# Substitutions in a nanobody against a PTS sorbose IIB component

The target was the PTS system sorbose subfamily IIB component from the Terrabacteria group.

Target sequence: MDKIGHVRIDDRLIHGQIVASWISVLGCNTIVVADDKAAGDPLQSMLLEMAVPPGIKLKILKVADAAAWLNSPEAERPRTLVVLRDVVSALALVDQGVELDEINVGNVSANPKKTKYSKSVWLDEQDIENFRSLRDKGIYLEVRVVPSEKGTDLFSMVK

Starting nanobody, numbered sequentially along the chain: QVQLQESGGGLVQAGGSLRLSCAASERTLSIIVMGWFRQGPGKEREFAAAIRYDGSSTYYADSVKGRFTISRDNDKNTVYLQMNSLKPDDTAVYYCAALEDLADYSSDPEEYFPYWGQGTQVTVSS

In silico complex, binder last:
């Protein structure tokens, strides 16, 4: 199967200016938001639709349904941007049989109970264990907010 | 800064109708979504209905679909919630909320909306 164009963790799901820059650089025509909460929330779904540039297909799916679609003949994988709310959703996607070489760690919002590792990435111990599980499966975790940034290995920061 | 003013709440018998209004103080062009939330006795505040500023899309919670209609008056910066076939379970304080451009869309719906009215009480008697 062709590789997915880009897979990104962003707990804001779609932040319009950031997503627009990624779509433009990657040449994506489809965004898949793989998130159980968003898939069940008509208001959140409407708000996500507003953040997507004209001409881009948006699919808001539960993680299991997103995995099924991504593995189907209908998926144009190289032109698909997959967005995940958190590392738990990323693990769930991989557990459903979606093969990934790398995941962009785009944003994990500030929280008083989490440690700051970059301007955009705050993690607790459970987050780090979950990211380590992904790395142990051979997946590269790259911290990068926008395409113009130099990407950084998450595990160069958390040591 | 956008200020929101609800009106039209009150007492109504089950099966009756009410129309709520929410007037925005300014900047209808900067507001991209207006909506209604409600909080019943002892319940958490929940989404009821929303409309895009240009009227192109409306969205409803399952609990109100077919009974409530949200609409917008472009000339008056006003959003309406027509509530028909009211039930005692619709008893709540109804809040108008507004979203301006460039909001963060990642969190719970209430966290998306920076602007809220003070609320108007709707009471549905059996």
């Amino acid at each position: 199967m062709d590789k997915i164009g880009h897979v990104r963790i962003d707990d804001r799901l779609i932040h319009g200016q950031i997503v627009a820059s990624w779509i433009s650089v990657l040449g994506c025509n489809t965004i898949v938001v793989a998130d159980d909460k968003a898939a069940g929330d008509p208001l959140q779904s409407m708000l996500l639709e507003m953040a997507v540039p004209p001409g881009i297909k948006l699919k808001i799916l539960k993680v299991a349904d997103a995995a099924a679609w991504l593995n189907s003949p209908e998926a144009e994988r190289p032109r698909t941007l997959v967005v995940l709310r958190d590392v738990v959703s990323a693990l769930a996607l991989v557990d459903q049989g979606v093969e990934l070489d790398e995941i962009n760690v785009g944003n994990v919002s500030a929280n008083p109970k989490k440690t700051k590792y970059s301007k955009s990435v705050w993690l607790d111990e459970q987050d780090i264990e979950n990211f380590r599980s992904l790395r142990d499966k051979g997946i590269y975790l790259e911290v990068r907010v926008v395409p113009s940034e130099k990407g950084t290995d998450l595990f160069s920061m958390v040591k | 800064q956008v200020q929101l003013q609800e009106s039209g709440g009150g007492l109504v018998q089950a099966g009756g109708s009410l129309r709520l209004s929410c007037a925005a103080s300014e900047r209808t062009l900067s507001i991209i979504v207006m909506g209604w939330f409600r909080q019943g006795p002892g319940k958490e505040r929940e989404f009821a209905a929303a409309i895009r500023y240009d009227g192109s899309s409306t969205y409803y919670a399952d609990s109100v679909k077919g009974r409530f209609t949200i609409s917008r008056d472009n000339d008056k910066n006003t959003v309406y919630l027509q509530m028909n076939s009211l039930k005692p379970d619709d008893t709540a304080v109804y809040y108008c909320a507004a979203l301006e451009d460039l909001a963060d869309y990642s969190s719970d719906p209430e966290e998306y909306f920076p602007y809220w009215g003070q609320g108007t009480q709707v009471t549905v008697s059996s």

All structures were computed, and every statement about binding is a prediction from a modelled interface, not a measurement.

1. The first variant changed the binder's R to W at position 52 in CDR2, and Y to V at position 105 and S to N at position 106 in CDR3. It was expected to reduce affinity. Neither design could be placed reliably on the target, so contacts offered no explanation, and the starting nanobody remained the baseline.

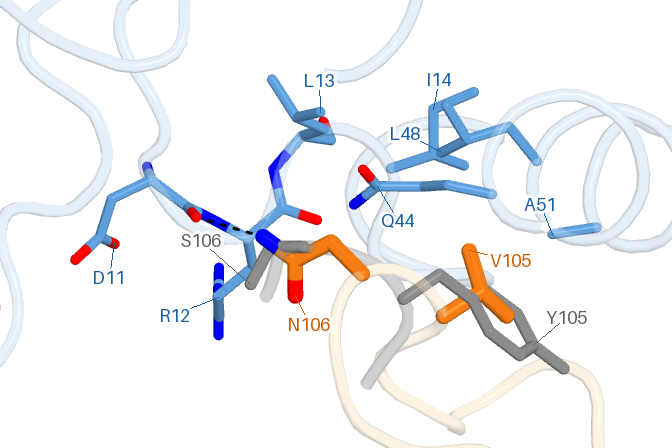
Y to V at position 105 and S to N at position 106 near target R12, L13 and Q44, with old side chains gray, new ones orange and target residues blue. In every panel, a dashed line is a polar contact in that particular model; the text counts only contacts that most of the models share.

2. Next came F to L at position 113 in CDR3, which left predicted affinity about the same. The binder still had no dependable placement, and the substitution was dropped.

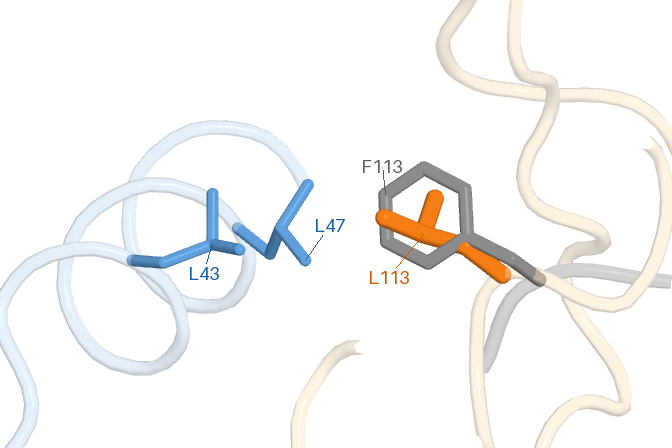
F to L at position 113, with target L43 and L47.

3. Three CDR3 substitutions came together: L to I at position 99, S to I at position 106 and Y to N at position 112. They were expected to enhance affinity, and the variant became the baseline. A credible complex now emerged. The binder's I106 backbone hydrogen-bonded to target Q44, while N112 rested against target L47 and I99 just grazed it. The loop may have fitted this helix better, though no single substitution could take the credit.

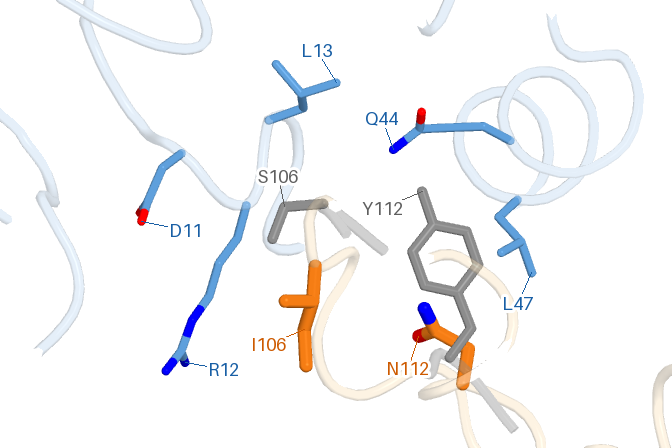
S to I at position 106 and Y to N at position 112, with target R12, Q44 and L47.

4. This variant combined I to W at position 32, Y to F at position 59, A to I at position 103 and I to G at position 106. Affinity was expected to fall, so the baseline stood. The binder shifted: W32 met target A51 where I32 had met M50, and F59, lacking a hydroxyl, lost the hydrogen bond to target E49. I103 brushed target I14 and H15, and the G106 backbone bonded to target R12, Q44 and R85. Such gains may not have repaid the nonpolar contacts that binder V33, L102 and F113 lost with target M46, M50 and L43, respectively.

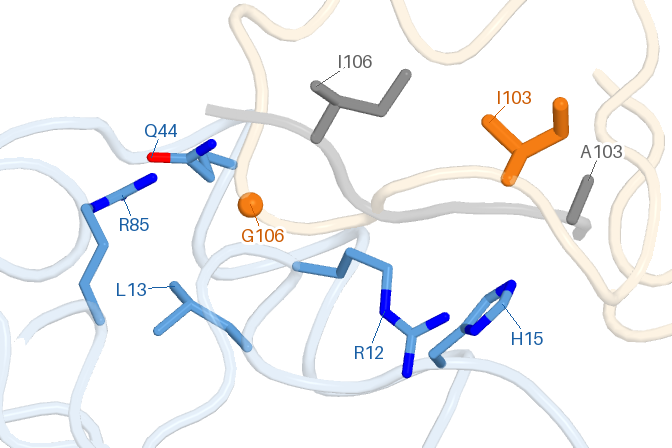
I to G at position 106 and A to I at position 103, with target R12, H15, Q44 and R85.

5. L to I at position 102, P to G at position 109 and N to Y at position 112 were expected to reduce affinity sharply, and were discarded. In the baseline, L102 lay against target M50, P109 against target L43 and Q44, and N112 against target L47. The variant had no reliable placement. Altered branching, a more flexible backbone or the returning bulky ring could each have disturbed the fit.

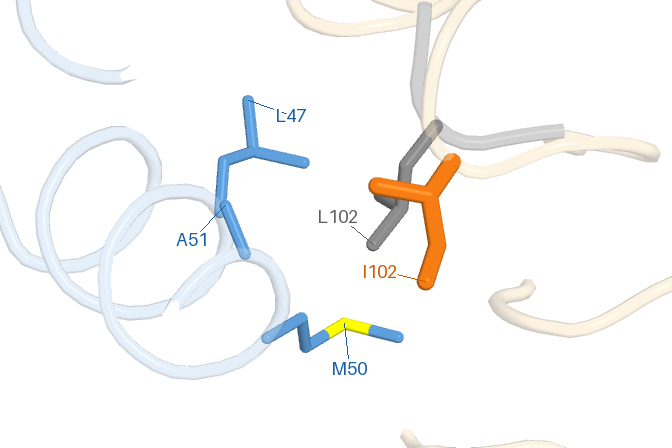
L to I at position 102, overlaid on the baseline pose, with target L47, M50 and A51.

6. On its own, Y to D at position 59 in CDR2 was expected to reduce affinity and was not kept. The binder's Y59 had contacted target M46 and hydrogen-bonded to target E49; with D59, the placement became uncertain. A short acidic side chain probably covered the methionine poorly and may have repelled the glutamate.

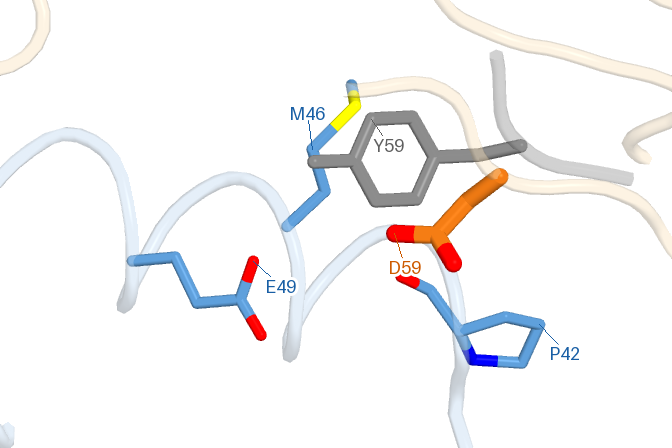
Y to D at position 59, with target P42, M46 and E49.

7. The next variant carried D to W at position 104, I to Q at position 106 and P to T at position 109. Reduced affinity was predicted, and the baseline stayed. W104 still lay against target H15 but lost the hydrogen bond to it, and Q106 made no lasting contact where I106 had bonded to target Q44. T109 kept contact with target L43 and formed its own bond to Q44. Elsewhere, binder Y105 reached target L13 while binder A50 left target M46. The losses apparently outweighed the gains.

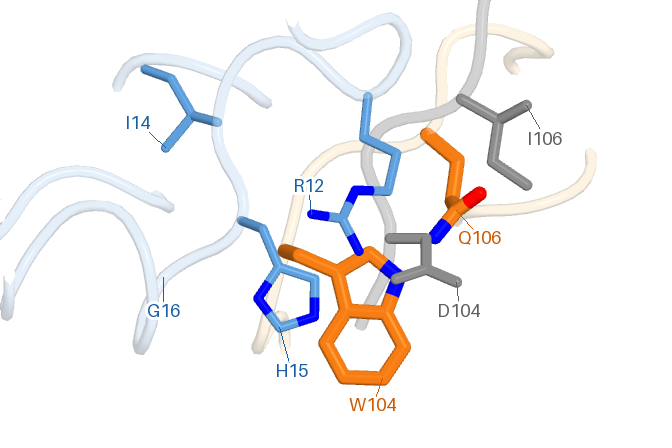
D to W at position 104 and I to Q at position 106, with target R12, I14 and H15.

8. F to L at position 113 was tried again, now on the current baseline. This time a large reduction in affinity was expected, and F113 stayed. Its ring had sat against target L43, and with leucine no convincing complex formed. The ring seemed to matter once there was an interface to support, which could explain why the same substitution made little difference to the starting nanobody.

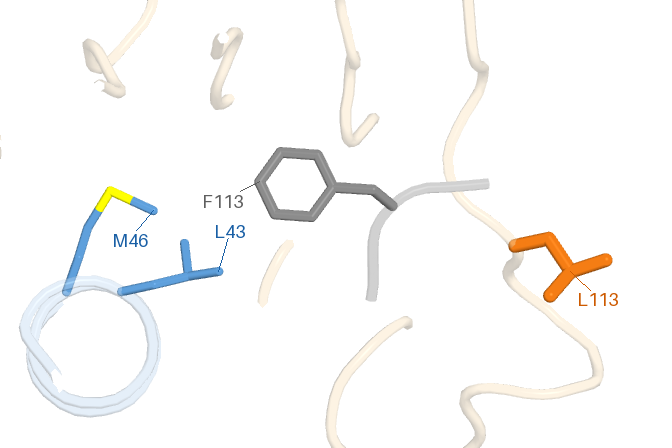
F to L at position 113, overlaid on the baseline pose, with target L43 and M46.

9. A to L at position 50 and D to G at position 104 then accompanied F to L at position 113. The set was expected to reduce affinity greatly and was dropped. Binder A50, D104 and F113 had touched target M46, H15 and L43, respectively, but the variant could not be placed with confidence. Because the substitution at 113 had done this alone, little could be inferred about the other two.

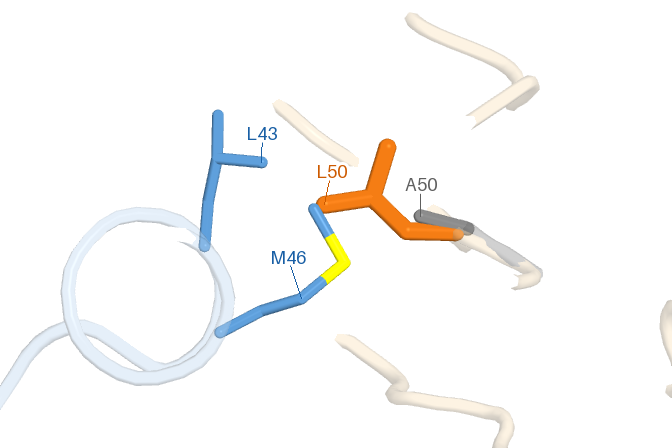
A to L at position 50, overlaid on the baseline pose, with target L43 and M46.

10. I to K at position 32 in CDR1 was expected to enhance affinity and entered the baseline. K32 only skimmed target M50, which I32 had pressed against, so the benefit probably arose elsewhere. Binder R52 gained a salt bridge with target E49, A103 a backbone hydrogen bond with target G16, and Y105 contact with target L13. These apparently outweighed the contacts that binder F37, A50 and P109 lost with target L43, M46 and Q44.

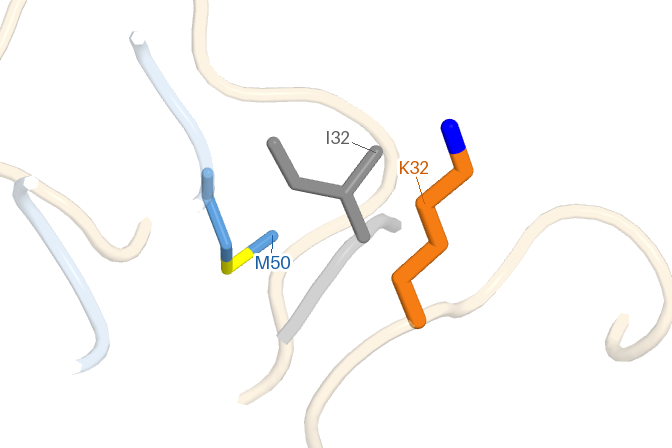
I to K at position 32, with target M50.

11. With Y to D at position 105 in CDR3, enhanced affinity was predicted, and the substitution was carried forward. Y105 had touched target L13, I14, Q44, L47 and L48, with hydrogen bonds to I14 and Q44, whereas D105 lay only against target R12. An acid beside arginine may have been favorable, although no salt bridge appeared. Binder F37 and A50 regained target L43 and M46, and binder F47 reached target P42, while binder Y59, L102 and A103 lost their contacts with target P42, L47 and G16. Removing the well-connected ring perhaps let the nanobody's framework settle better on the helix.

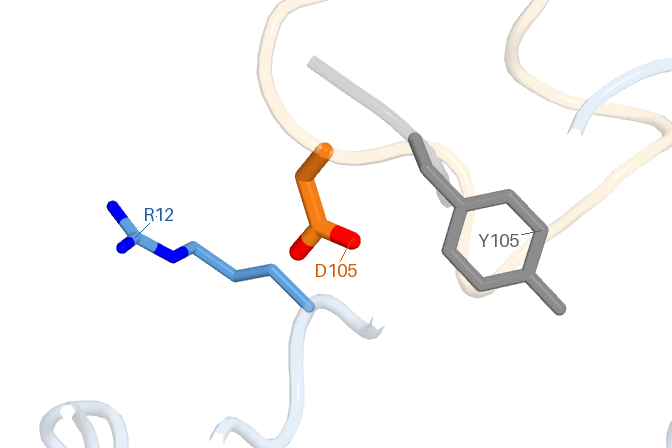
Y to D at position 105, with target R12 and the earlier binder overlaid on the variant's pose.

12. L to S at position 29, A to N at position 103 and S to T at position 107 were expected to leave affinity essentially unchanged, and were not adopted. Positions 29 and 103 had no stable target contact before or after. T107 lay against target D11 and R12 but lacked serine's hydrogen bond to the D11 backbone. Binder D105 gained a salt bridge with target R12, among other new polar contacts, while binder I106 lost its hold on target Q44 and L47. The trade appeared roughly even.

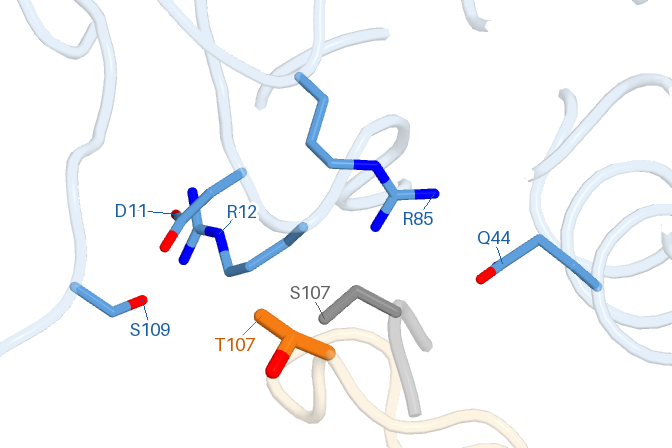
S to T at position 107, with target D11, R12, Q44 and R85.

13. S to T at position 107 returned alongside S to G at position 56, D to K at position 101 and P to A at position 114. This combination was expected to enhance affinity and became the baseline. T107 kept contact with target R12 and added L13, giving up the bond to target D11. The other positions made no persistent target contact, so the contacts left the gain largely unexplained; charge or loop flexibility may have contributed.

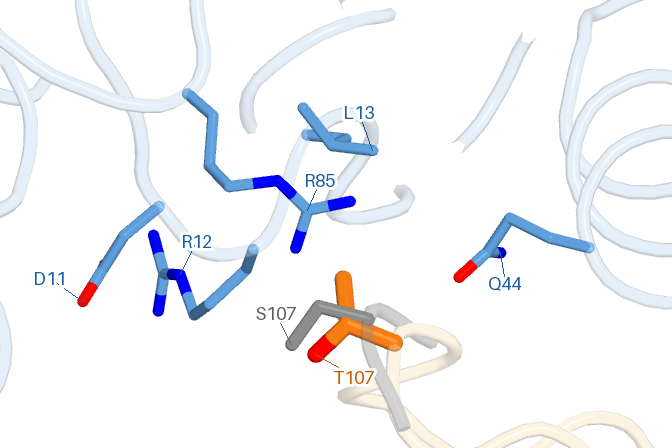
S to T at position 107, with target D11, R12 and L13.

14. A to I at position 50 in CDR2 was expected to reduce affinity, and alanine stayed. The binder's A50 had touched target M46, and I50 touched L43 as well. The added contact did not explain the result, though a branched side chain may have crowded a space suited to a methyl group.

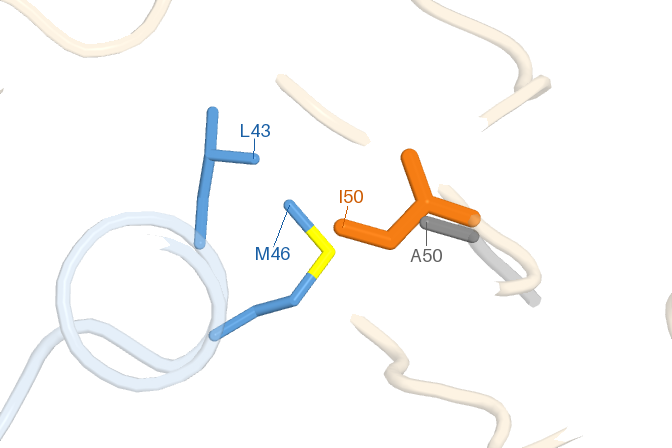
A to I at position 50, with target L43 and M46.

15. D to S at position 104 made no appreciable difference to expected affinity and was not retained. D104 had leaned on target H15, which the smaller serine scarcely reached. That contact probably contributed little in this baseline.

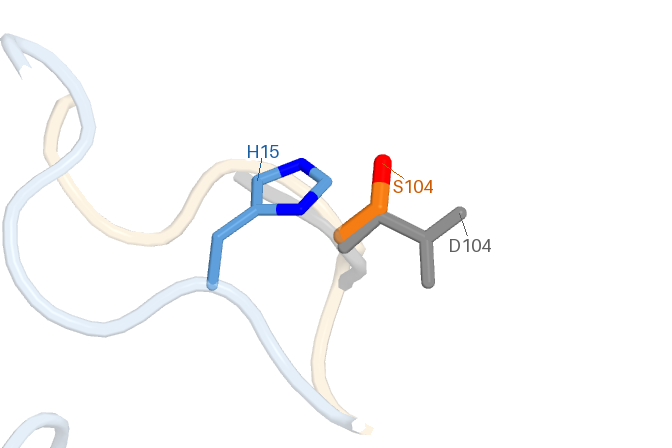
D to S at position 104, with target H15.

16. For Y to P at position 59, predicted affinity held about level, so tyrosine stayed. P59 kept contact with target M46 and added P42. The hydrogen bond to target E49 was lost, but binder S57 supplied another. Set beside the aspartate result, this suggested that the position needed nonpolar surface more than tyrosine itself.

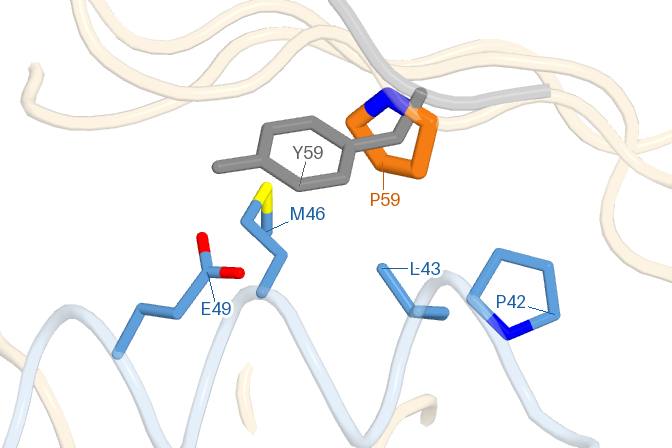
Y to P at position 59, with target P42, M46 and E49.

The best design was variant 13, which was expected to enhance affinity greatly over the start and had a confidently modelled interface. It carried the substitutions from variants 3, 10, 11 and 13.

Final sequence: QVQLQESGGGLVQAGGSLRLSCAASERTLSIKVMGWFRQGPGKEREFAAAIRYDGGSTYYADSVKGRFTISRDNDKNTVYLQMNSLKPDDTAVYYCAAIEKLADDITDPEENFAYWGQGTQVTVSS

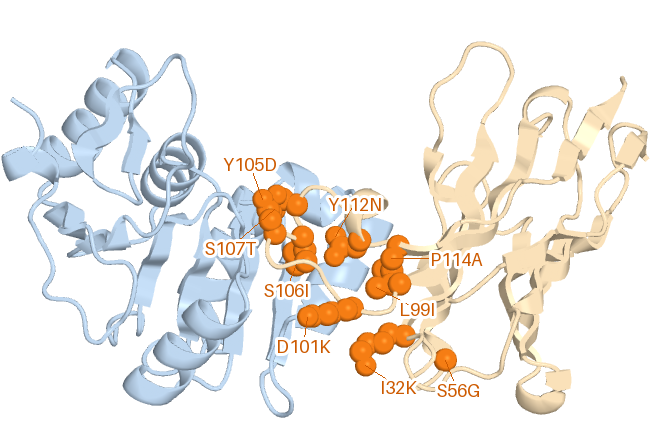
The whole final complex, with the target pale blue, the binder pale orange and side chains that differ from the start as orange spheres.

The predictions favored a binder that covered the target's nonpolar helical face. Binder F37, F47, P109 and F113 gathered around target L43; binder V33, A50 and Y59 met target M46; binder I106, P109 and N112 met target L47; and binder K32, V33 and L102 met target M50. Polar contacts completed the fit, from binder R52 and Y59 to target E49 and from the I106 backbone to target Q44, while binder D105 and T107 lay against target R12.

On the binder, the predictions preferred an aromatic ring at 113, a small side chain at 50, nonpolar surface at 59, lysine over isoleucine at 32 and aspartate over tyrosine at 105, and they tolerated serine at 104. They disfavored leucine at 113, added bulk at 50 and aspartate at 59, as well as the combined substitutions that replaced I106 or P109.